How does a protein grip a surface that offers so few polar handles? The site on this bacterial Nif11 domain-containing protein is mostly helical, with leucines and a terminal phenylalanine set among small alanines and glycines and interspersed with lysines. A binder must cover that uneven, greasy surface while accommodating its positive charges.

The target sequence is: MDIKAKIEELVKKAQTDKNFAANFAANPIKAIKDAMGINLPDDQLNAIVAGVKTKLNLDKASGLLGSAAKKLF

The starting design is an 86-residue minibinder with four helices: SNPTLRLIRAKAEAAKSPRARRMYEAHYDSYRGILEGGIDKSSLTAIRKLKSIVKGYKKDKPGAEEALAAIDAYEAKLKIYFAILQ

The predicted pose of the binder on its target:
């Protein structure tokens, strides 16, 4: 399984599907299992959870780069 | 369109020298790439290039220190993300 591709898929889902976003926030392991429909080893599930959380934080942080950059001008 | 990108473009268009114009254009390209690009191996190079561009603005500009702190925070998150993907 390509963990990076799965993380990006789930990040996009969290950004476009409000129900999935809420479920992921409440219980990320269950939300991923329900969305993927397959069993994965716990270490892969944990990596996907961490990756999704970190990528969502990166997308938010890219906006903060813009807000901070405006103060340069 | 993104308000920060519009501001940087306006600065490039008003630039008084070719060197200043190139600096603003590099800033525009780097920030747009971060906003619109996916996360891949080149992302660390891109954020480090943005840091170099922002350092090139004089340190007496308002907000330069805050902008560099935001860039450092973004770089730190990138490193965490790549560590997860190993």
């Amino acid at each position: 399984m390509d963990i990076k591709a799965k993380i990006e898929e789930l990040v996009k889902k969290a950004q476009t599907d409000k129900n999935f976003a809420a479920n992921f926030a409440a219980n990320p392991i269950k939300a991923i299992k329900d969305a993927m429909g397959i069993n994965l080893p716990d270490d892969q599930l944990n990596a996907i959870v961490a990756g999704v959380k970190t990528k969502l934080n990166l997308d938010k942080a890219s906006g903060l780069l813009g807000s901070a950059a405006k103060k340069l001008f | 369109s993104n308000p920060t990108l519009r501001l940087i473009r306006a600065k490039a268009e008003a630039a008084k020298s070719p060197r200043a114009r190139r600096m603003y254009e590099a800033h525009y390209d780097s920030y747009r790439g971060i906003l619109e690009g996916g996360i891949d191996k080149s992302s660390l190079t891109a954020i480090r290039k943005l840091k170099s561009i922002v350092k090139g603005y004089k340190k007496d500009k308002p907000g330069a220190e805050e902008a560099l702190a935001a860039i450092d925070a973004y770089e730190a998150k990138l490193k965490i993300y790549f560590a997860i993907l190993q």

All structures and binding effects here are computed, with nothing measured in a laboratory. Each trial mutates the incumbent, the best design so far, and mutations carry forward only when they yield a new incumbent.

What happens when the binder's fourth helix takes Tyr74Trp and Leu85Phe? Result: Predicted affinity falls sharply. In the incumbent, Tyr74 lies against target Leu58, Ala61, Ser62 and Leu65, while Leu85 meets target Lys4. The mutant cannot be placed reliably on the target. Larger rings may crowd the interface, but neither mutation can be blamed alone.

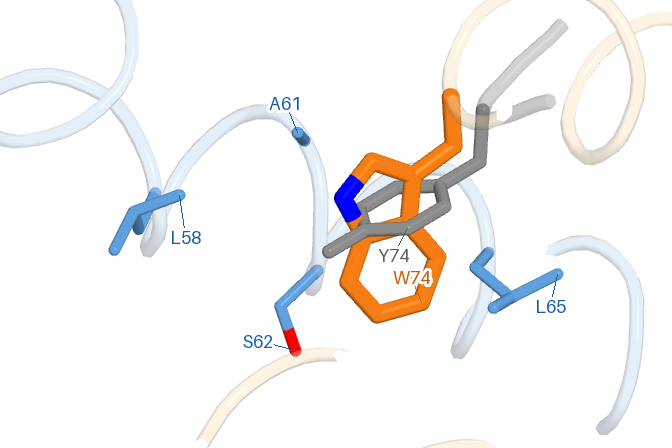
Tyr74Trp is shown with target Leu58, Ala61, Ser62 and Leu65, with the old side chain gray, the new one orange and target residues blue. The close-ups each come from a single predicted structure, whose polar contacts are dashed; some don't hold up in repeat predictions, and the text doesn't count them.

What about His27Phe in the second helix, with Ile39Ala in the following loop? Result: Predicted affinity rises greatly, and this design becomes the incumbent. Phe27 keeps the histidine's contact with target Phe73 and adds target Ala69, a nonpolar patch that plausibly prefers a nonpolar ring. Ala39 still touches target Lys55, while the backbone hydrogen bond to target Lys4 passes from binder position 39 to Gly38. Binder Lys11 also gains a hydrogen bond to the backbone of target Phe73. The credit belongs to the pair.

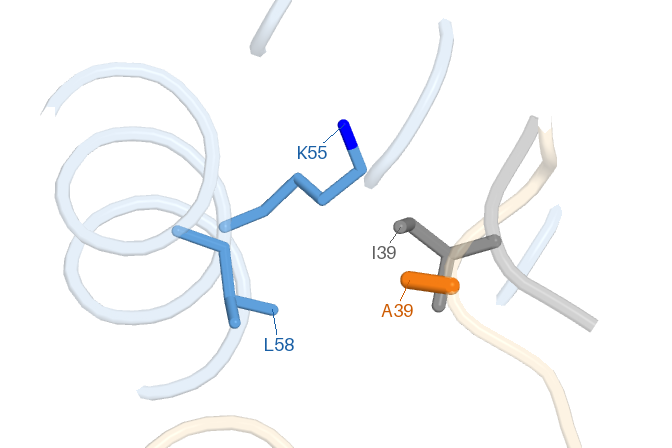
Ile39Ala appears beside target Lys55 and Leu58.

How do Tyr31Thr in the second helix and Ala64Trp in the fourth fare? Result: Together they are predicted to be very harmful. Tyr31 rests on target Leu65 and Gly66 and hydrogen bonds to the target backbone at Ser62 and Gly66. Threonine makes no lasting contact, probably because its hydroxyl cannot reach. Binder position 64 only grazes target Leu72, before and after.

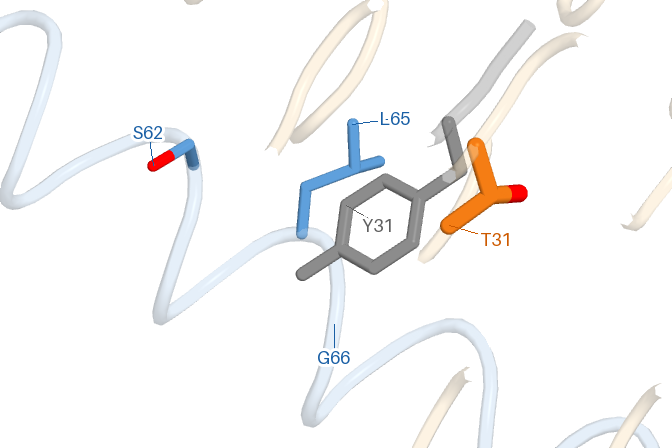
Tyr31Thr is drawn with target Ser62, Leu65 and Gly66.

What does Leu85Gln do at the end of the fourth helix? Result: It is computed to be unfavorable. Both side chains touch target Lys4, but binder Gly38 loses its hydrogen bond to that lysine. Leucine may be a better partner than a polar amide for the hydrocarbon stem of lysine.

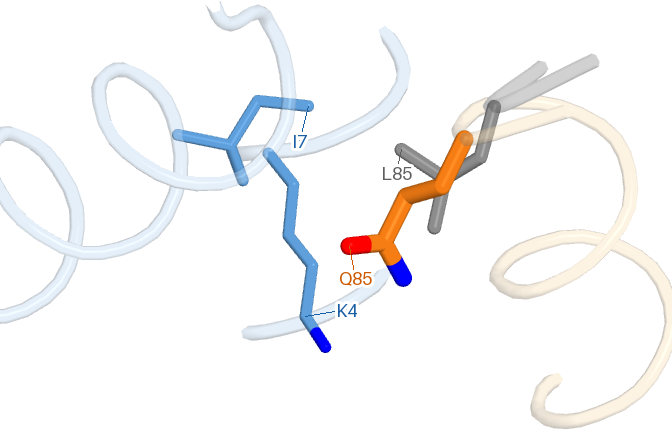
Leu85Gln appears near target Lys4 and Ile7.

What follows from Ile34Leu in the second helix and Tyr81Lys in the fourth? Result: Predicted affinity falls steeply. Ile34 merely brushes target Ser62, whereas Tyr81 spans target Ile7, Gly51, Thr54, Lys55 and Leu58. No trustworthy complex emerges for the mutant. Replacing a broad ring with a positive charge beside a target lysine is the likelier cause, though the two mutations are not separated.

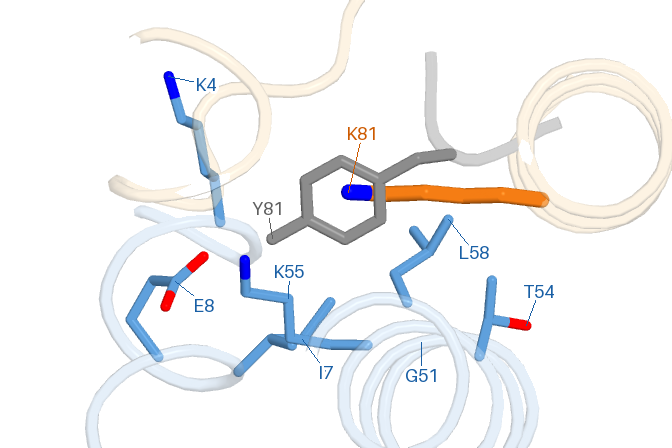
Tyr81Lys is shown among target Lys4, Ile7, Glu8, Gly51, Thr54, Lys55 and Leu58.

And Leu50Lys in the third helix, with Lys58Pro in the loop beyond it? Result: The pair is computed to be strongly unfavorable. The original residues only skim target Leu65 and Leu72, respectively, and the mutant has no dependable placement, so contacts explain little. A new charge or a rigid proline might disturb the binder's own fold.

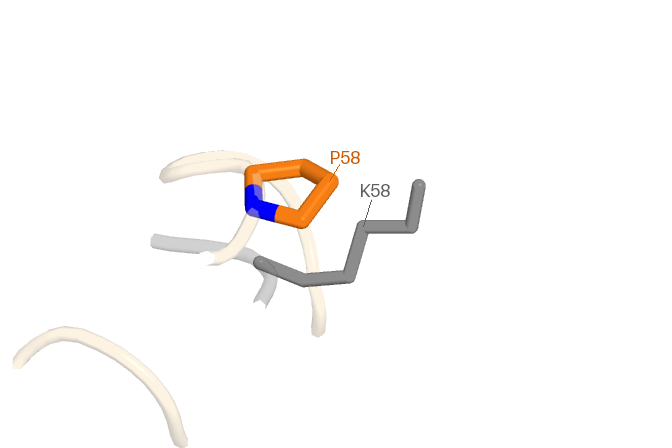
Lys58Pro is shown with no target residue near enough to draw.

Suppose the mutations are Leu50Ile and Leu85Arg? Result: The combination is predicted to be very harmful. Ile50 makes fuller contact with target Leu65, but Arg85 brings a positive charge close to target Lys4, which loses its hydrogen bond to binder Gly38. Repulsion plausibly outweighs the added packing.

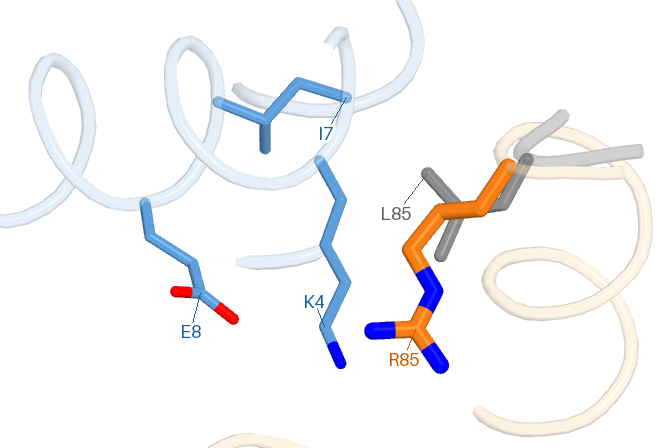
Leu85Arg is drawn with target Lys4, Ile7 and Glu8.

What comes of Ala39Leu in the loop and Val54Gly in the third helix? Result: There is a large fall in predicted affinity. Leu39 touches target Lys55 just as alanine does, while Gly54 nearly loses valine's contact with target Leu72. Other contacts shift across the interface. Glycine may both leave a gap and loosen the helix, although its effect is not isolated.

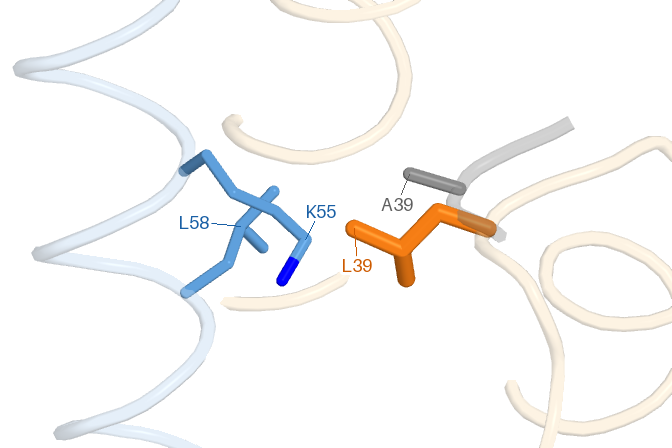
Ala39Leu appears beside target Lys55 and Leu58.

How does the fourth helix respond to Leu78Met? Result: This mutation is computed to be highly unfavorable. Either residue contacts target Leu58. Elsewhere, binder Gly38 loses its bond to target Lys4 and binder Glu66 leaves target Ala68. Branched leucine may fit more snugly than flexible methionine, but the contacts hardly explain so large an effect.

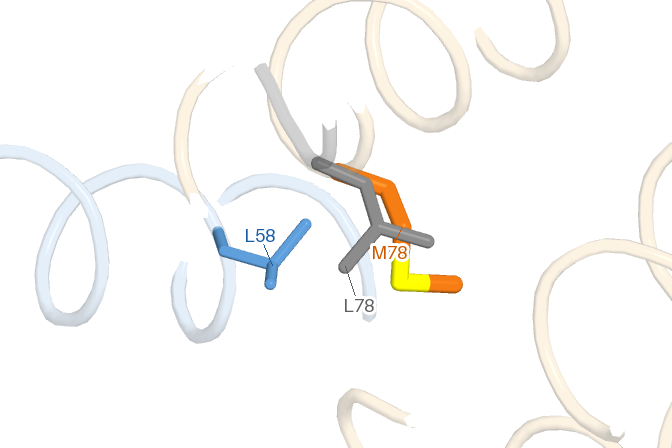
Leu78Met is shown against target Leu58.

What if the second helix carries Tyr24Phe and Tyr31Ile? Result: Predicted affinity falls a long way. Phe24 retains target Phe73 and adds target Ala69. Ile31 touches target Ser62 and Leu65, but has no hydroxyl for tyrosine's two hydrogen bonds to the target backbone. Binder Thr4 and Lys11 also lose their contacts. Both replacements of Tyr31 come with a second mutation, yet together they suggest that those bonds matter.

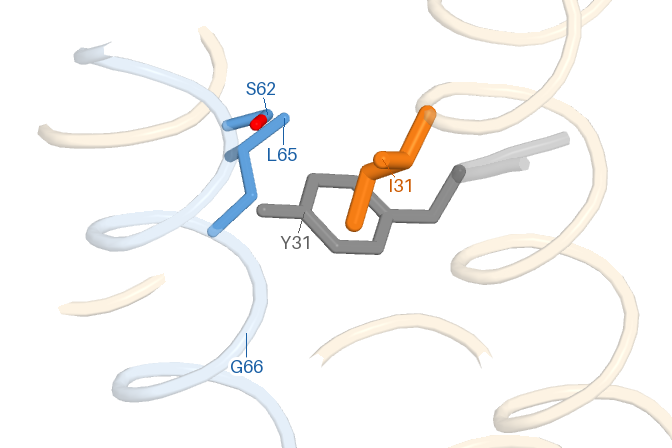
Tyr31Ile is shown with target Ser62, Leu65 and Gly66, the old binder laid onto the new pose.

What is the effect of Ile71Phe in the fourth helix? Result: It is predicted to be harmful. The ring keeps isoleucine's contact with target Leu65, but neighboring binder Ala70 loses its own, amid other gains and losses. The extra bulk may force the helix to sit differently.

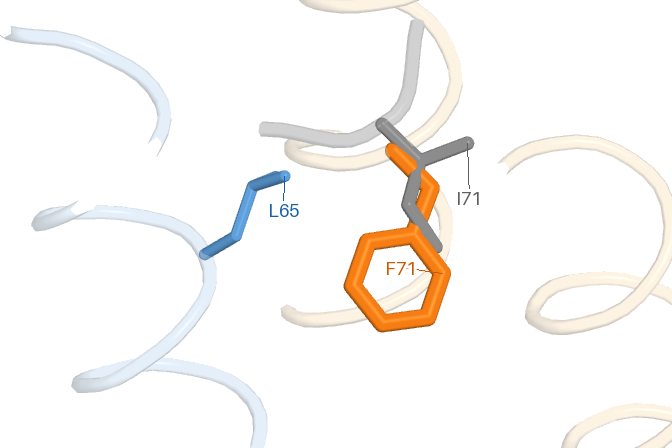
Ile71Phe appears next to target Leu65.

How about Ile8Gln and Lys11Tyr in the first helix? Result: Predicted affinity falls. Ile8 and Lys11 both touch target Phe73, and the lysine also hydrogen bonds to its backbone. Neither replacement holds a steady contact, and binder Thr4 and Leu7 lose packing against target Gly66 and Lys70, respectively. This helix appears to loosen its hold on the end of the target.

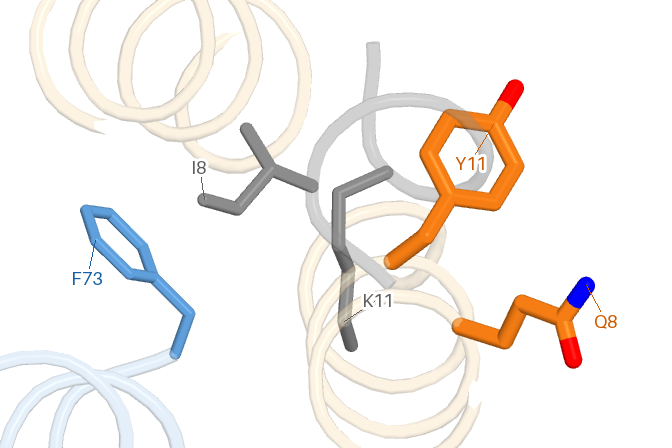
Lys11Tyr and Ile8Gln are drawn with target Phe73.

Where do Glu66Asp and Tyr74Ile, both in the fourth helix, lead? Result: They are computed to be strongly unfavorable. Asp66 preserves the salt bridge to target Lys71 but no longer lies against target Ala68. Ile74 keeps target Ala61 and Ser62 while trading target Leu58 for Leu65. Binder Lys11 and Tyr31 each lose a hydrogen bond, suggesting that the shorter side chains alter how the whole binder sits.

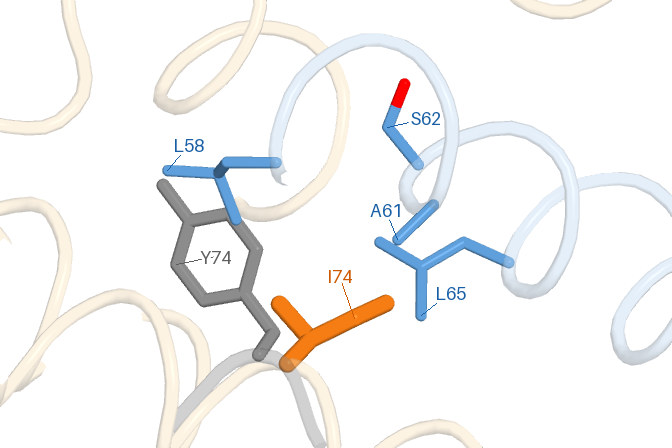
Tyr74Ile is shown with target Leu58, Ala61, Ser62 and Leu65.

What happens with the reversion Phe27His, joined by Ala76Glu in the fourth helix? Result: The pair is predicted to be harmful. His27 makes only glancing contact with target Ala69 and Phe73, and the hydrogen bonds from binder Lys11 and Gly38 disappear. Binder position 76 has no lasting target contact in either form, which points toward position 27 without proving it responsible.

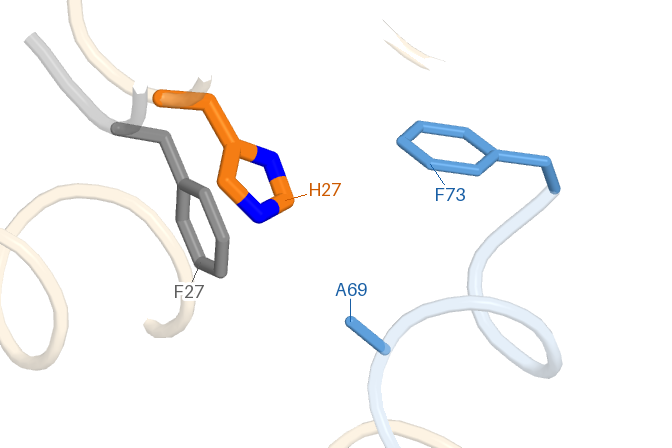
Phe27His appears beside target Ala69 and Phe73.

What does Lys77Gln do in the fourth helix? Result: It is predicted to be helpful, and joins His27Phe and Ile39Ala in a new incumbent. Glutamine keeps lysine's contacts with target Asn57 and Leu58, adds target Thr54, and hydrogen bonds to that asparagine. A neutral amide can both donate and accept hydrogen bonds, which probably suits this polar spot. The gain comes even though binder Gly38 loses its bond to target Lys4, so that bond alone is a weak explanation for earlier declines.

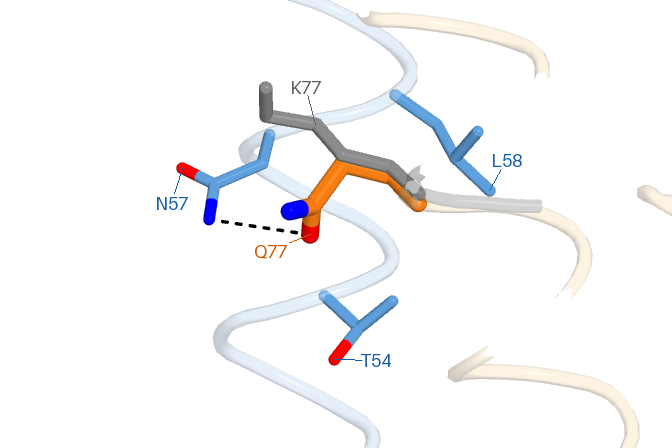
Lys77Gln is drawn with target Thr54, Asn57 and Leu58.

How does the reversion Ala39Ile fare alongside Ala67Val in the fourth helix? Result: Predicted affinity falls. Ile39 regains its backbone hydrogen bond to target Lys4 and adds target Leu58, and Val67 settles against target Ala68 and Leu72. Binder Tyr57, however, loses target Leu72 and Phe73. Added bulk in one place may cost fit in another.

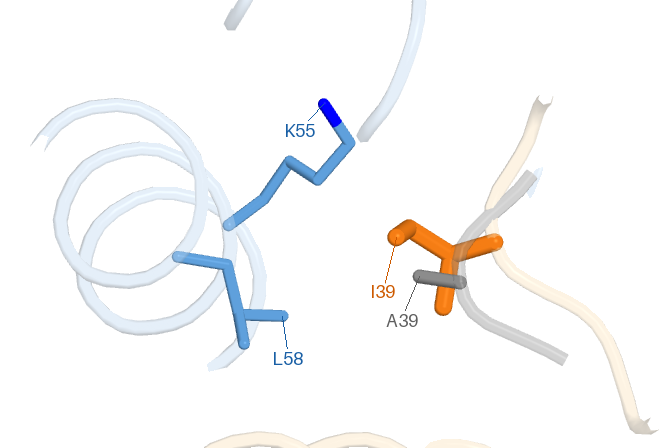
Ala39Ile is shown near target Lys55 and Leu58.

What does Ala64Trp do alone? Result: It is predicted to be harmless, with no clear gain, and the incumbent stays. Tryptophan, like alanine, scarcely reaches target Leu72. Although the incumbent has changed since this mutation was paired with Tyr31Thr, the outcome suggests that losing the tyrosine drives that earlier decline.

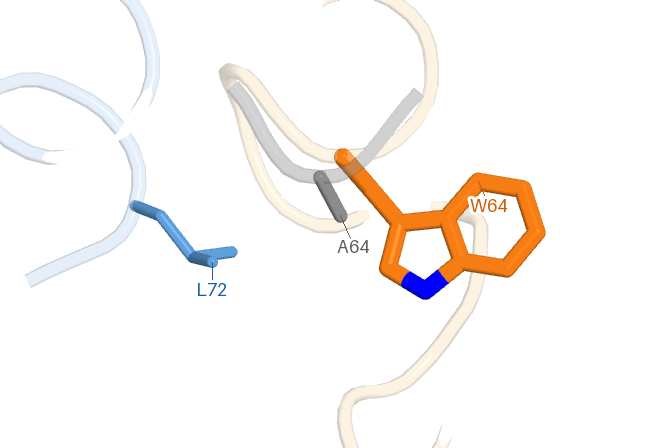
Ala64Trp appears with target Leu72.

What about Phe27Leu by itself? Result: Predicted affinity falls sharply. Leucine still touches target Phe73 but loses target Ala69. Binder Met23 and Tyr57 also part from target Phe73, and binder Lys11 loses its hydrogen bond there. Taken with the histidine variants, this suggests that the position needs a side chain both broad and nonpolar.

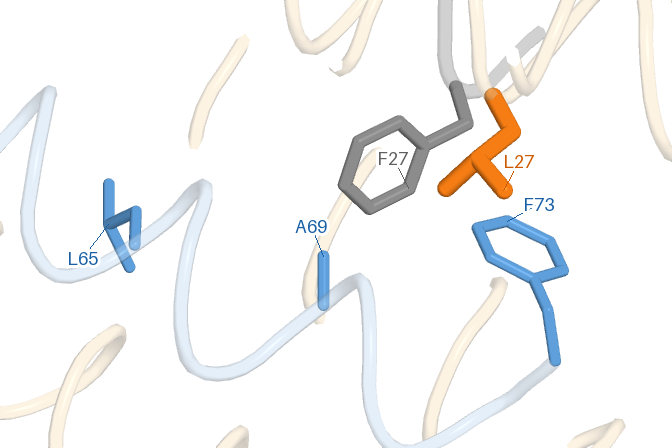
Phe27Leu is drawn with target Leu65, Ala69 and Phe73.

What follows when Glu66Arg reverses a charge in the fourth helix? Result: Predicted affinity is essentially unchanged, so the incumbent remains. The salt bridge to target Lys71 disappears, and arginine only brushes target Ala68. The bridge may be worth little because water competes for both charges.

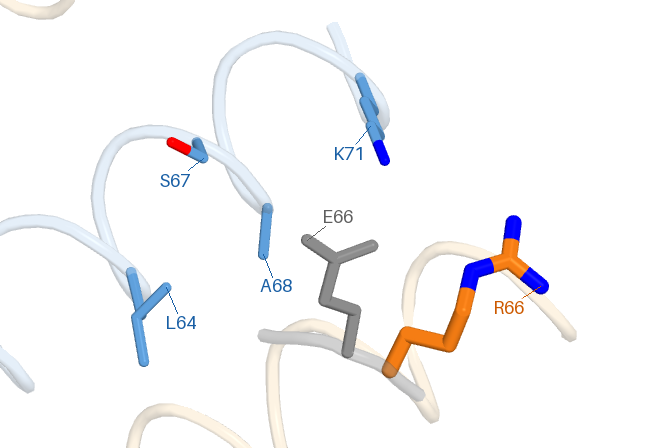
Glu66Arg is shown with target Leu64, Ser67, Ala68 and Lys71.

The best design overall carries His27Phe, Ile39Ala and Lys77Gln, with a confidently modelled interface and predicted affinity far above that of the start. Its sequence is: SNPTLRLIRAKAEAAKSPRARRMYEAFYDSYRGILEGGADKSSLTAIRKLKSIVKGYKKDKPGAEEALAAIDAYEAQLKIYFAILQ

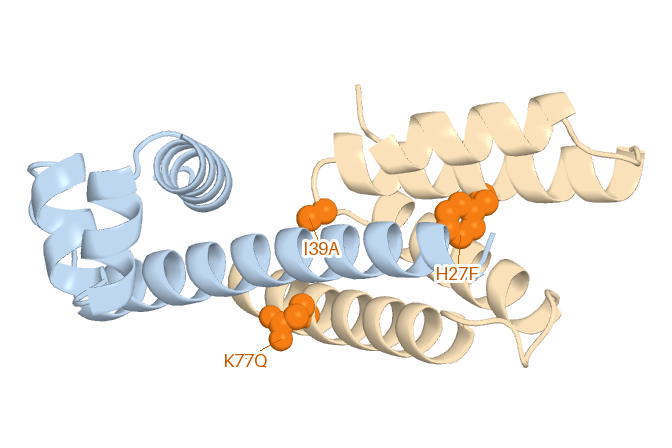
The final complex shows the target in pale blue and the binder in pale orange, with side chains that differ from the start as orange spheres.

So what does this target want from a binder? The predictions favor phenylalanine at binder position 27, against target Ala69 and Phe73, and glutamine at 77, hydrogen bonded to target Asn57. They also favor branched aliphatic residues along the fourth helix: Ile71 on target Leu65, Leu78 on target Leu58, and Leu85 on target Lys4. Paired mutations give less direct support for binder Tyr31 bonding to the target backbone, Tyr74 and Tyr81 covering the surface around target Leu58, Ile8 and Lys11 holding target Phe73, Val54 meeting target Leu72, and a small alanine at 39.

The predictions argue against positive charge at binder positions 81 and 85, against shrinking the interface aromatics, and against assuming that one hydrophobic residue can stand in for another. Binder positions 64 and 66 look more tolerant. Overall, the predictions favor side chains matched in shape and polarity to their patch of the target over ones that simply add bulk.